Fitting an antibody to an AraC effector-binding domain: worked problems

Start with an arginine. It sits in a loop of the target between a phenylalanine and a glycine, and it brings a positive charge and a long, flexible side chain to the surface a binder must meet. What should an antibody place against it, and against its neighbours? The target is an AraC effector-binding domain-containing protein; domains of this kind typically sense small molecules for transcription regulators. The binder is an antibody Fv, with heavy chain HC and light chain LC. Structures and binding verdicts alike are computed here; none is a laboratory measurement.

Target: MVDGPRIVSKPASHYVGIRVVTPFRGMFAVRDKLMNELYAWLDRRSVPDIGPTFFRLHVIDMDGPMDVEVGVVTQEALEGDDRVRAGVLPAGRYAGLTYVNHARRANRTLLEWVRDNGITFDRWDGAAGDHFACRYEAYLTDPRSERMKTKWRVELNILLADDSA

Starting binder: VH: EVKLVESGGGLVQPGGSLSLSCAASGFDFSGYYMTWVRQPPGKALEWLALILDPDFGETTEYSASVKGRFTISRDNSQSILYLQMNALRAEDSATYYCTRSESEDYDFDYWGQGTTLTVSS VL: DIQMTQSPASLSVSVGETVTITCRATKNVDFYLAWYQQKQGRSPQLLVYAAKYLNDGVPSRFSGSGSGTQFSLRINSLQSEDFGNYYCQHYDYAPYTFGGGTKLEIK

The arginine is Arg25, between Phe24 and Gly26. Residues are numbered sequentially along each chain, not by an antibody scheme. Each trial edits the parent, meaning the best design so far.

Problem: Trial 1 edits HC Glu104Ser, in CDR-H3. The parent has no reliable modelled placement on the target, so no contact can be listed for Glu104. Is the edit favourable or unfavourable for predicted binding?

Solution: Unfavourable; predicted binding is worse, and the parent stays. Ser104 has no trustworthy placement either. The edit removes a negative charge, which may matter against a target rich in arginine, but no contact confirms it.

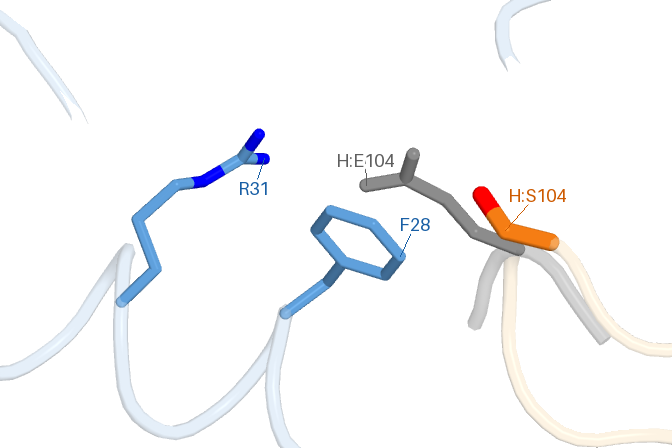
HC Glu104Ser, with the old side chain in gray, the new one in orange and the target's Phe28 and Arg31 in blue. In every panel, a dashed line is a polar contact in that particular model; some don't hold up in repeat predictions, and the text doesn't count them.

Problem: Trial 2 edits HC Asp109Tyr, late in CDR-H3. The parent's contacts here are still undefined. Would this be a step backward for the binder?

Solution: Yes, binding is predicted to worsen, and the parent is kept. The new tyrosine gains no dependable pose. The edit both removes a charge and adds an aromatic ring, and nothing in the model says which of the two matters.

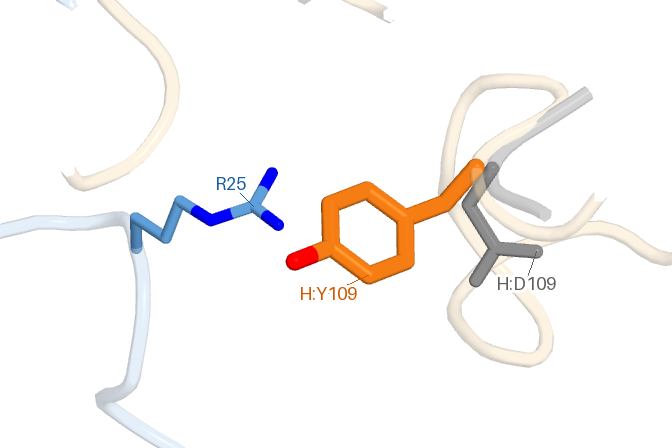
HC Asp109Tyr near the target's Arg25, with the old binder laid onto the new pose.

Problem: Trial 3 moves to the light chain with LC Tyr49Glu, a framework position. The model assigns Tyr49 no settled contact. Is this an edit to regret ordering, binding-wise?

Solution: Probably; predicted binding gets worse, and the parent is unchanged. Glu49 is not confidently placed. An aromatic surface has been exchanged for a charge, and losing the ring may be the cost, though the contacts cannot show it.

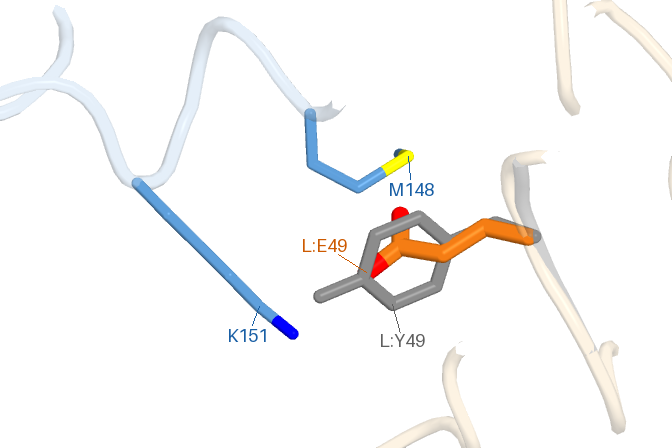
LC Tyr49Glu near the target's Met148 and Lys151, with the old binder laid onto the new pose.

Problem: Trial 4 makes two edits together, HC Tyr106Asn in CDR-H3 and LC Asp30Lys in CDR-L1. Neither old residue has a contact the model can vouch for. Does the pair make the binder stickier to the target, by prediction?

Solution: No, less sticky, so the parent stands. Neither new residue finds a firm pose. Lysine reverses the charge at LC 30, which could repel a target rich in arginine, but the paired edit prevents assigning blame.

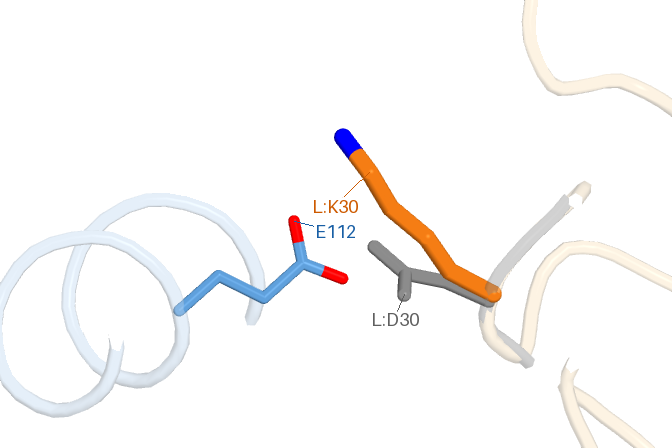
LC Asp30Lys near the target's Glu112, with the old binder laid onto the new pose.

Problem: Trial 5 edits LC Tyr91Thr, in CDR-L3. Again the parent offers no dependable contact for the old residue. Favourable or unfavourable for predicted binding?

Solution: Unfavourable; the prediction is worse and the parent remains. Thr91 is no better placed. Threonine is smaller and lacks the aromatic ring, a plausible loss, but one the modelled contacts cannot demonstrate.

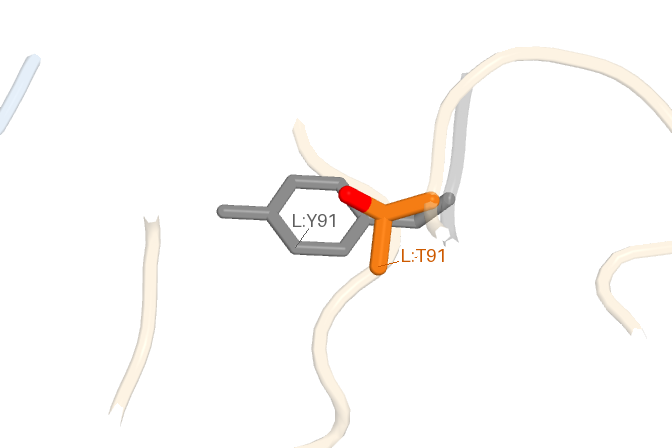
LC Tyr91Thr, with the old binder laid onto the new pose and no target residue close enough to be drawn.

Problem: Trial 6 edits HC Phe56Val, in CDR-H2. What Phe56 touches in the parent is not resolved. Would this be a step backward?

Solution: Yes, predicted binding worsens, and the parent carries on. Val56 has no reliable position. Valine stays nonpolar but gives up size and aromaticity, so the lost surface may be what counts.

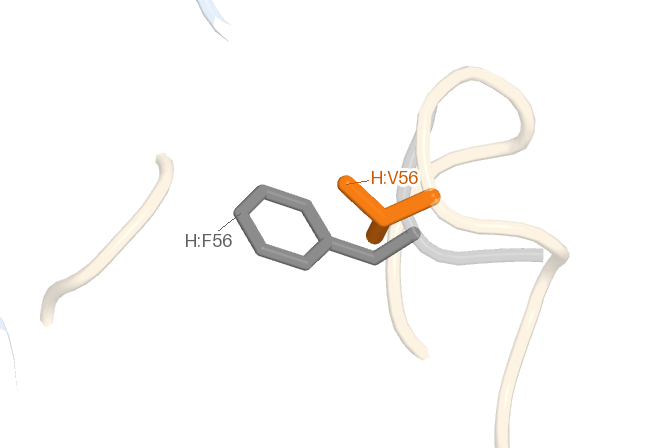
HC Phe56Val, with the old binder laid onto the new pose and no target residue close enough to be drawn.

Problem: Trial 7 edits LC Tyr53Leu, in CDR-L2. The old tyrosine has no well-defined partner in the model. Is this one to regret ordering?

Solution: No, it improves predicted binding by a large margin, and Leu53 is carried forward in a new parent. Leucine now rests against the target's Met62 and Asp63. A nonpolar side chain plausibly suits Met62, though the old pose is too uncertain for a direct comparison.

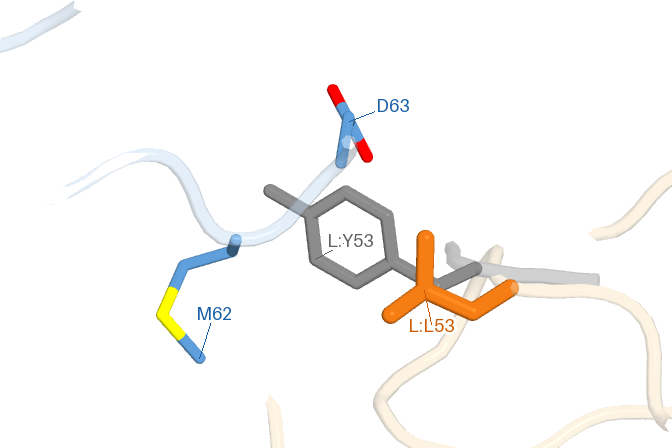
LC Tyr53Leu beside the target's Met62 and Asp63.

Problem: Trial 8 returns to CDR-H3 with HC Asp109Pro. In the new parent, Asp109 forms a salt bridge with the target's Arg25. Does proline make the binder stickier, by prediction?

Solution: No, about equally sticky, so Asp109 stays in the parent. Pro109 packs against Arg25 without the salt bridge, and LC Tyr93 loses its packing on Arg105. The new packing may offset what is lost. Aspartate is evidently not essential here, so the poor result with tyrosine may owe more to its bulk than to the missing charge.

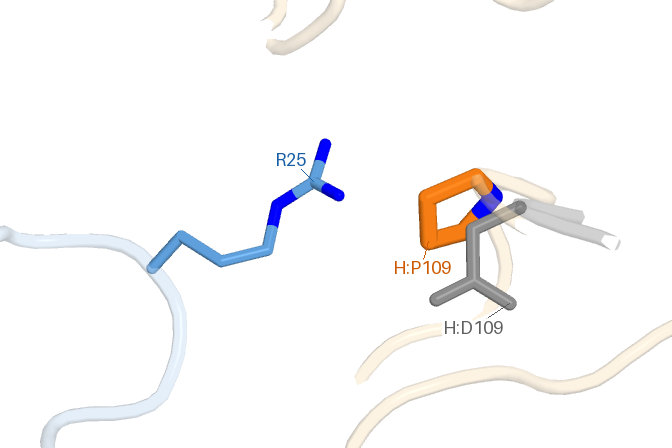
HC Asp109Pro beside the target's Arg25.

Problem: Trial 9 edits LC Tyr32Ser, in CDR-L1. Tyr32 lies against the target's Arg104. Favourable or unfavourable for predicted binding?

Solution: Unfavourable, and strongly so; the parent keeps Tyr32. Ser32 does hydrogen-bond to Arg104, and LC Asp30 now packs on Arg108, but HC Tyr106 loses its packing on Arg104. One small polar contact probably cannot replace a tyrosine's broad surface.

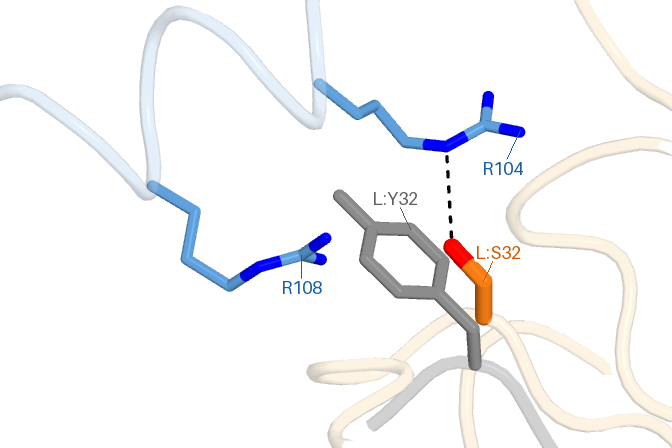
LC Tyr32Ser near the target's Arg104 and Arg108.

Problem: Trial 10 edits HC Glu102Leu, early in CDR-H3. Glu102 makes only a glancing contact with the target's Gly26. Would this be a step backward?

Solution: No, a step forward in predicted binding, and Leu102 joins the parent. It packs on Gly26. Nearby, HC Asp105 exchanges a salt bridge with Arg104 for a hydrogen bond to the backbone of Gly26. HC Glu104 gains a salt bridge with Lys149 but sits near the like charge of Asp32, while HC Asp55 no longer does. Leucine probably suits glycine's uncharged surface better than glutamate did.

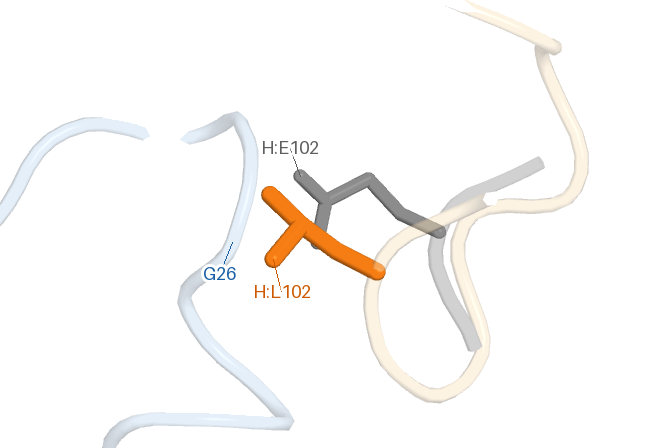
HC Glu102Leu beside the target's Gly26.

Problem: Trial 11 edits LC Tyr32Phe, which removes only a hydroxyl. Tyr32 still packs on the target's Arg104. Is this an edit to regret, binding-wise?

Solution: Probably; predicted binding gets worse, and Tyr32 stays in the parent. Phe32 packs on Arg104 as well, so the listed contacts do not explain the drop. The lost hydroxyl may matter in a way they miss.

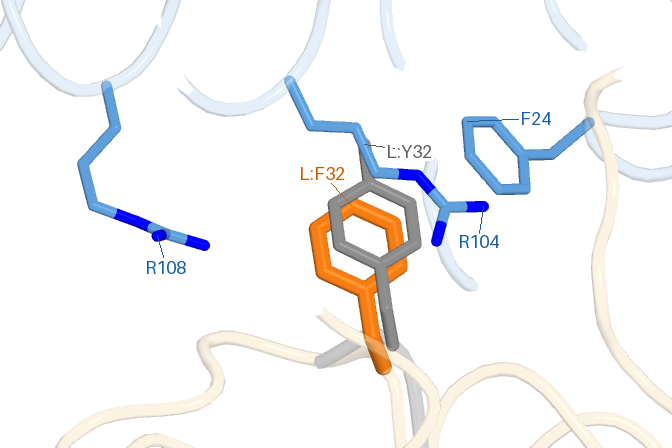
LC Tyr32Phe near the target's Phe24, Arg104 and Arg108.

Problem: Trial 12 combines HC Ser103Gly, in CDR-H3, with LC Leu53Ile, in CDR-L2. Ser103 packs on the target's Ala29 and hydrogen-bonds to Asp32 and Lys149; Leu53 packs on Asp63. Does the pair make the binder stickier, by prediction?

Solution: No, much less sticky, and the parent keeps both old residues. Gly103 holds no lasting contact, and Ile53 only grazes Met62 and Asp63. HC Leu102 gains packing on Ala29, and HC Asp105 gains packing on Arg25 and a salt bridge with Arg104, yet these do not make up the deficit. Glycine has no side chain to hydrogen-bond, a likely loss, but the two edits cannot be separated.

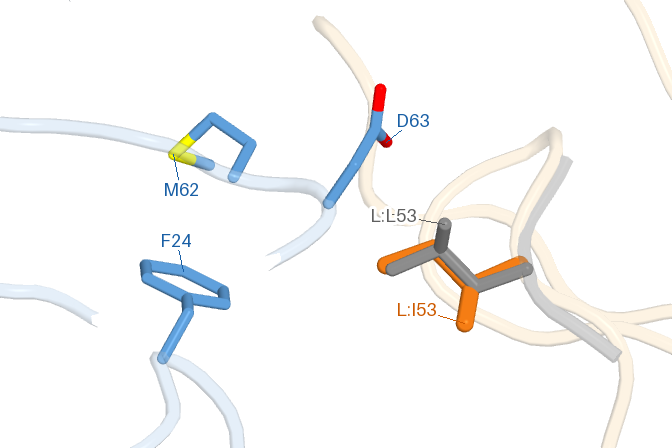
LC Leu53Ile near the target's Phe24, Met62 and Asp63.

Problem: Trial 13 edits LC Asp30Ser, in CDR-L1. Asp30 packs on the target's Arg108 and forms a salt bridge with it. Favourable or unfavourable for predicted binding?

Solution: Unfavourable; the prediction is worse, and Asp30 stays in the parent. Ser30 makes only slight contact with Arg108. Serine is uncharged, so the lost salt bridge is the likely reason.

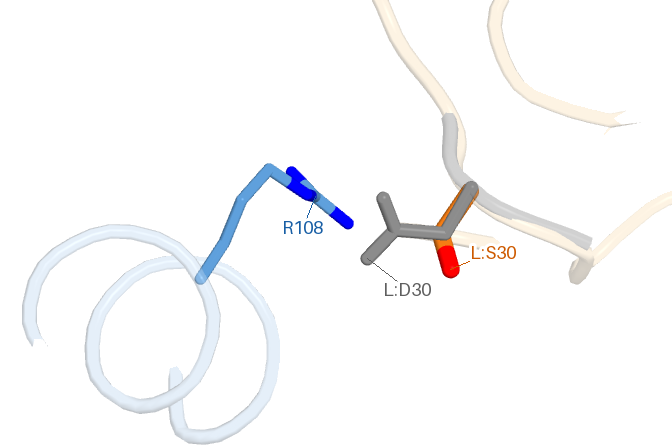
LC Asp30Ser beside the target's Arg108.

Problem: Trial 14 edits LC Asp92Tyr, in CDR-L3. Asp92 also forms a salt bridge with the target's Arg108. Would this be a step backward?

Solution: Yes, predicted binding worsens severely, and the parent keeps Asp92. The model no longer settles on a credible pose. Loss of the negative charge facing Arg108 is a reasonable suspect, with the bulk of tyrosine another.

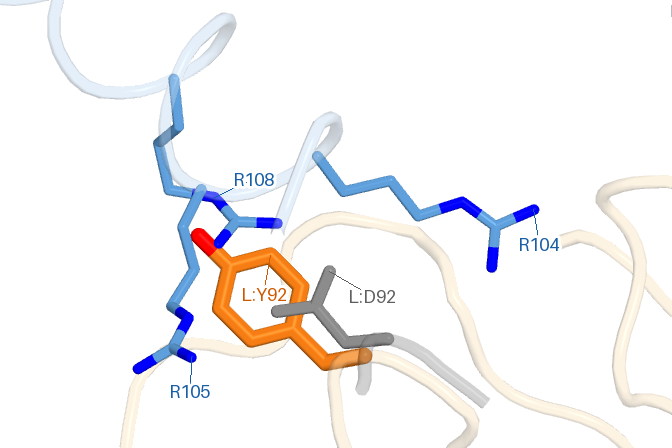
LC Asp92Tyr near the target's Arg104, Arg105 and Arg108, with the variant laid onto the earlier design's pose.

Problem: Trial 15 edits HC Asp105Glu, in CDR-H3. Asp105 hydrogen-bonds to the backbone of the target's Gly26. Is this an edit to regret ordering?

Solution: No, it improves predicted binding, and Glu105 enters the parent. It keeps the Gly26 hydrogen bond, adds a salt bridge with Arg25, and its own backbone hydrogen-bonds to Arg104. Elsewhere, HC Leu102 packs on Arg25, LC Asn28 hydrogen-bonds to Glu112 and LC Leu53 packs on Phe24, while LC Lys52 loses a salt bridge with Asp63 and LC Asn55 a hydrogen bond to Arg25. Glutamate has the same charge on a longer side chain, which may help it engage Arg25.

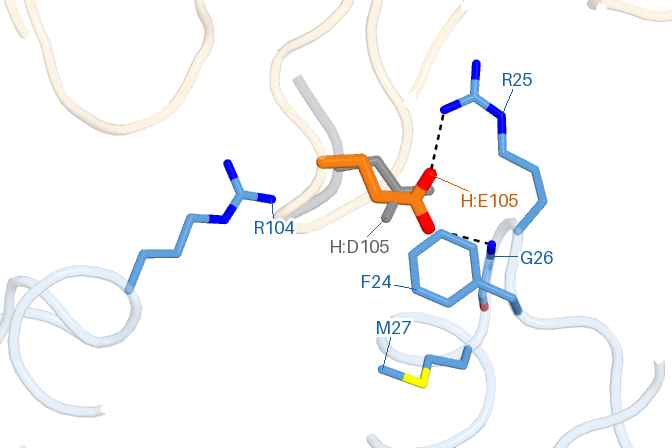
HC Asp105Glu near the target's Phe24, Arg25, Gly26, Met27 and Arg104.

Problem: Trial 16 pairs HC Leu52Gln with HC Pro54Lys, both in CDR-H2. Neither old residue keeps a steady contact with the target. Does the pair make the binder stickier, by prediction?

Solution: Yes, stickier, and both edits are carried into the parent. Gln52 comes just within reach of Lys149 and Thr150, while Lys54 has no steady contact. That is too little to explain the gain, and the edits were not tried separately.

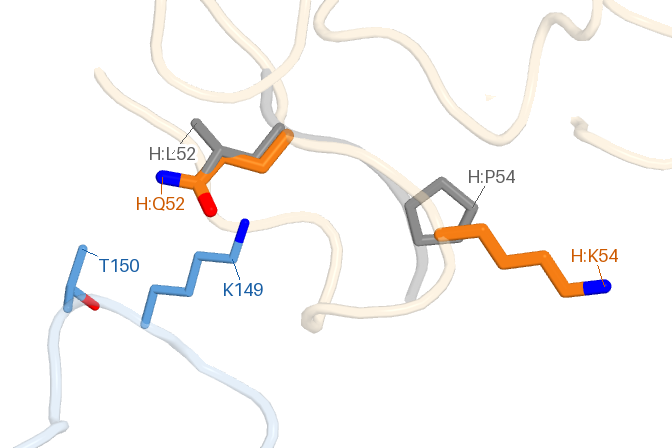
HC Leu52Gln and HC Pro54Lys near the target's Lys149 and Thr150.

The best design overall is therefore the parent as it now stands, with HC Leu52Gln/Pro54Lys/Glu102Leu/Asp105Glu and LC Tyr53Leu. It is predicted to bind far better than the starting binder, through a confidently modelled interface.

Final binder: VH: EVKLVESGGGLVQPGGSLSLSCAASGFDFSGYYMTWVRQPPGKALEWLALIQDKDFGETTEYSASVKGRFTISRDNSQSILYLQMNALRAEDSATYYCTRSLSEEYDFDYWGQGTTLTVSS VL: DIQMTQSPASLSVSVGETVTITCRATKNVDFYLAWYQQKQGRSPQLLVYAAKLLNDGVPSRFSGSGSGTQFSLRINSLQSEDFGNYYCQHYDYAPYTFGGGTKLEIK

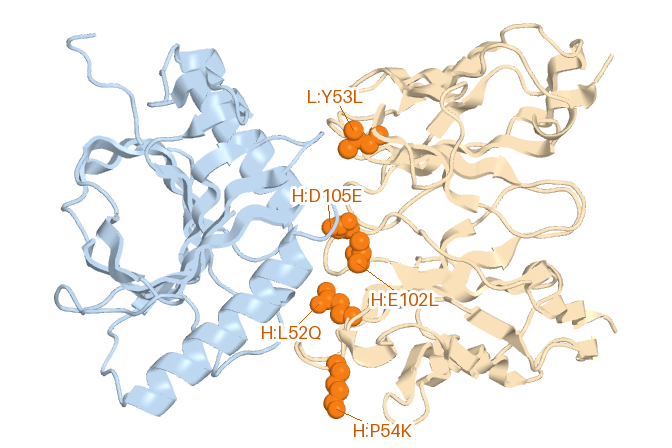
The whole final complex, with the target in pale blue, the binder in pale orange and the side chains that differ from the start as orange spheres.

What does this target want from a binder? Above all, the predictions favor acidic side chains facing its arginines. LC Asp30 and LC Asp92 both pair with Arg108, and every replacement tried at either position is predicted to be worse, although the lysine at LC 30 came with a second edit. HC Glu105 pairs with Arg25 and is favored over the shorter aspartate. HC Glu104 pairs with Arg31 and Lys149 despite lying near Asp32; serine there looked worse, but was tried before a reliable pose existed.

Aromatic side chains come next. LC Tyr32 packs on Arg104, and the predictions favor keeping the whole tyrosine, since phenylalanine is worse and serine much worse. LC Tyr91 also packs on Arg104, LC Tyr49 on Arg25, and HC Phe56 on Asp32, Arg147, Lys149 and Trp152; the one replacement tried at each is predicted to be worse.

Leucine is favored at HC 102, near Arg25, and at LC 53, near Phe24. HC Ser103 reaches Ala29, Asp32 and Lys149 and seems worth keeping, but its glycine edit was tried only alongside isoleucine at LC 53, so both of those lessons stay tentative. HC 109 tolerates proline but not tyrosine. The gain from HC Gln52 and Lys54 belongs to the pair and remains unexplained.

What to avoid, on these predictions, is removing the acids that face Arg108, trimming the aromatic residues, or counting on one new hydrogen bond to repay lost packing.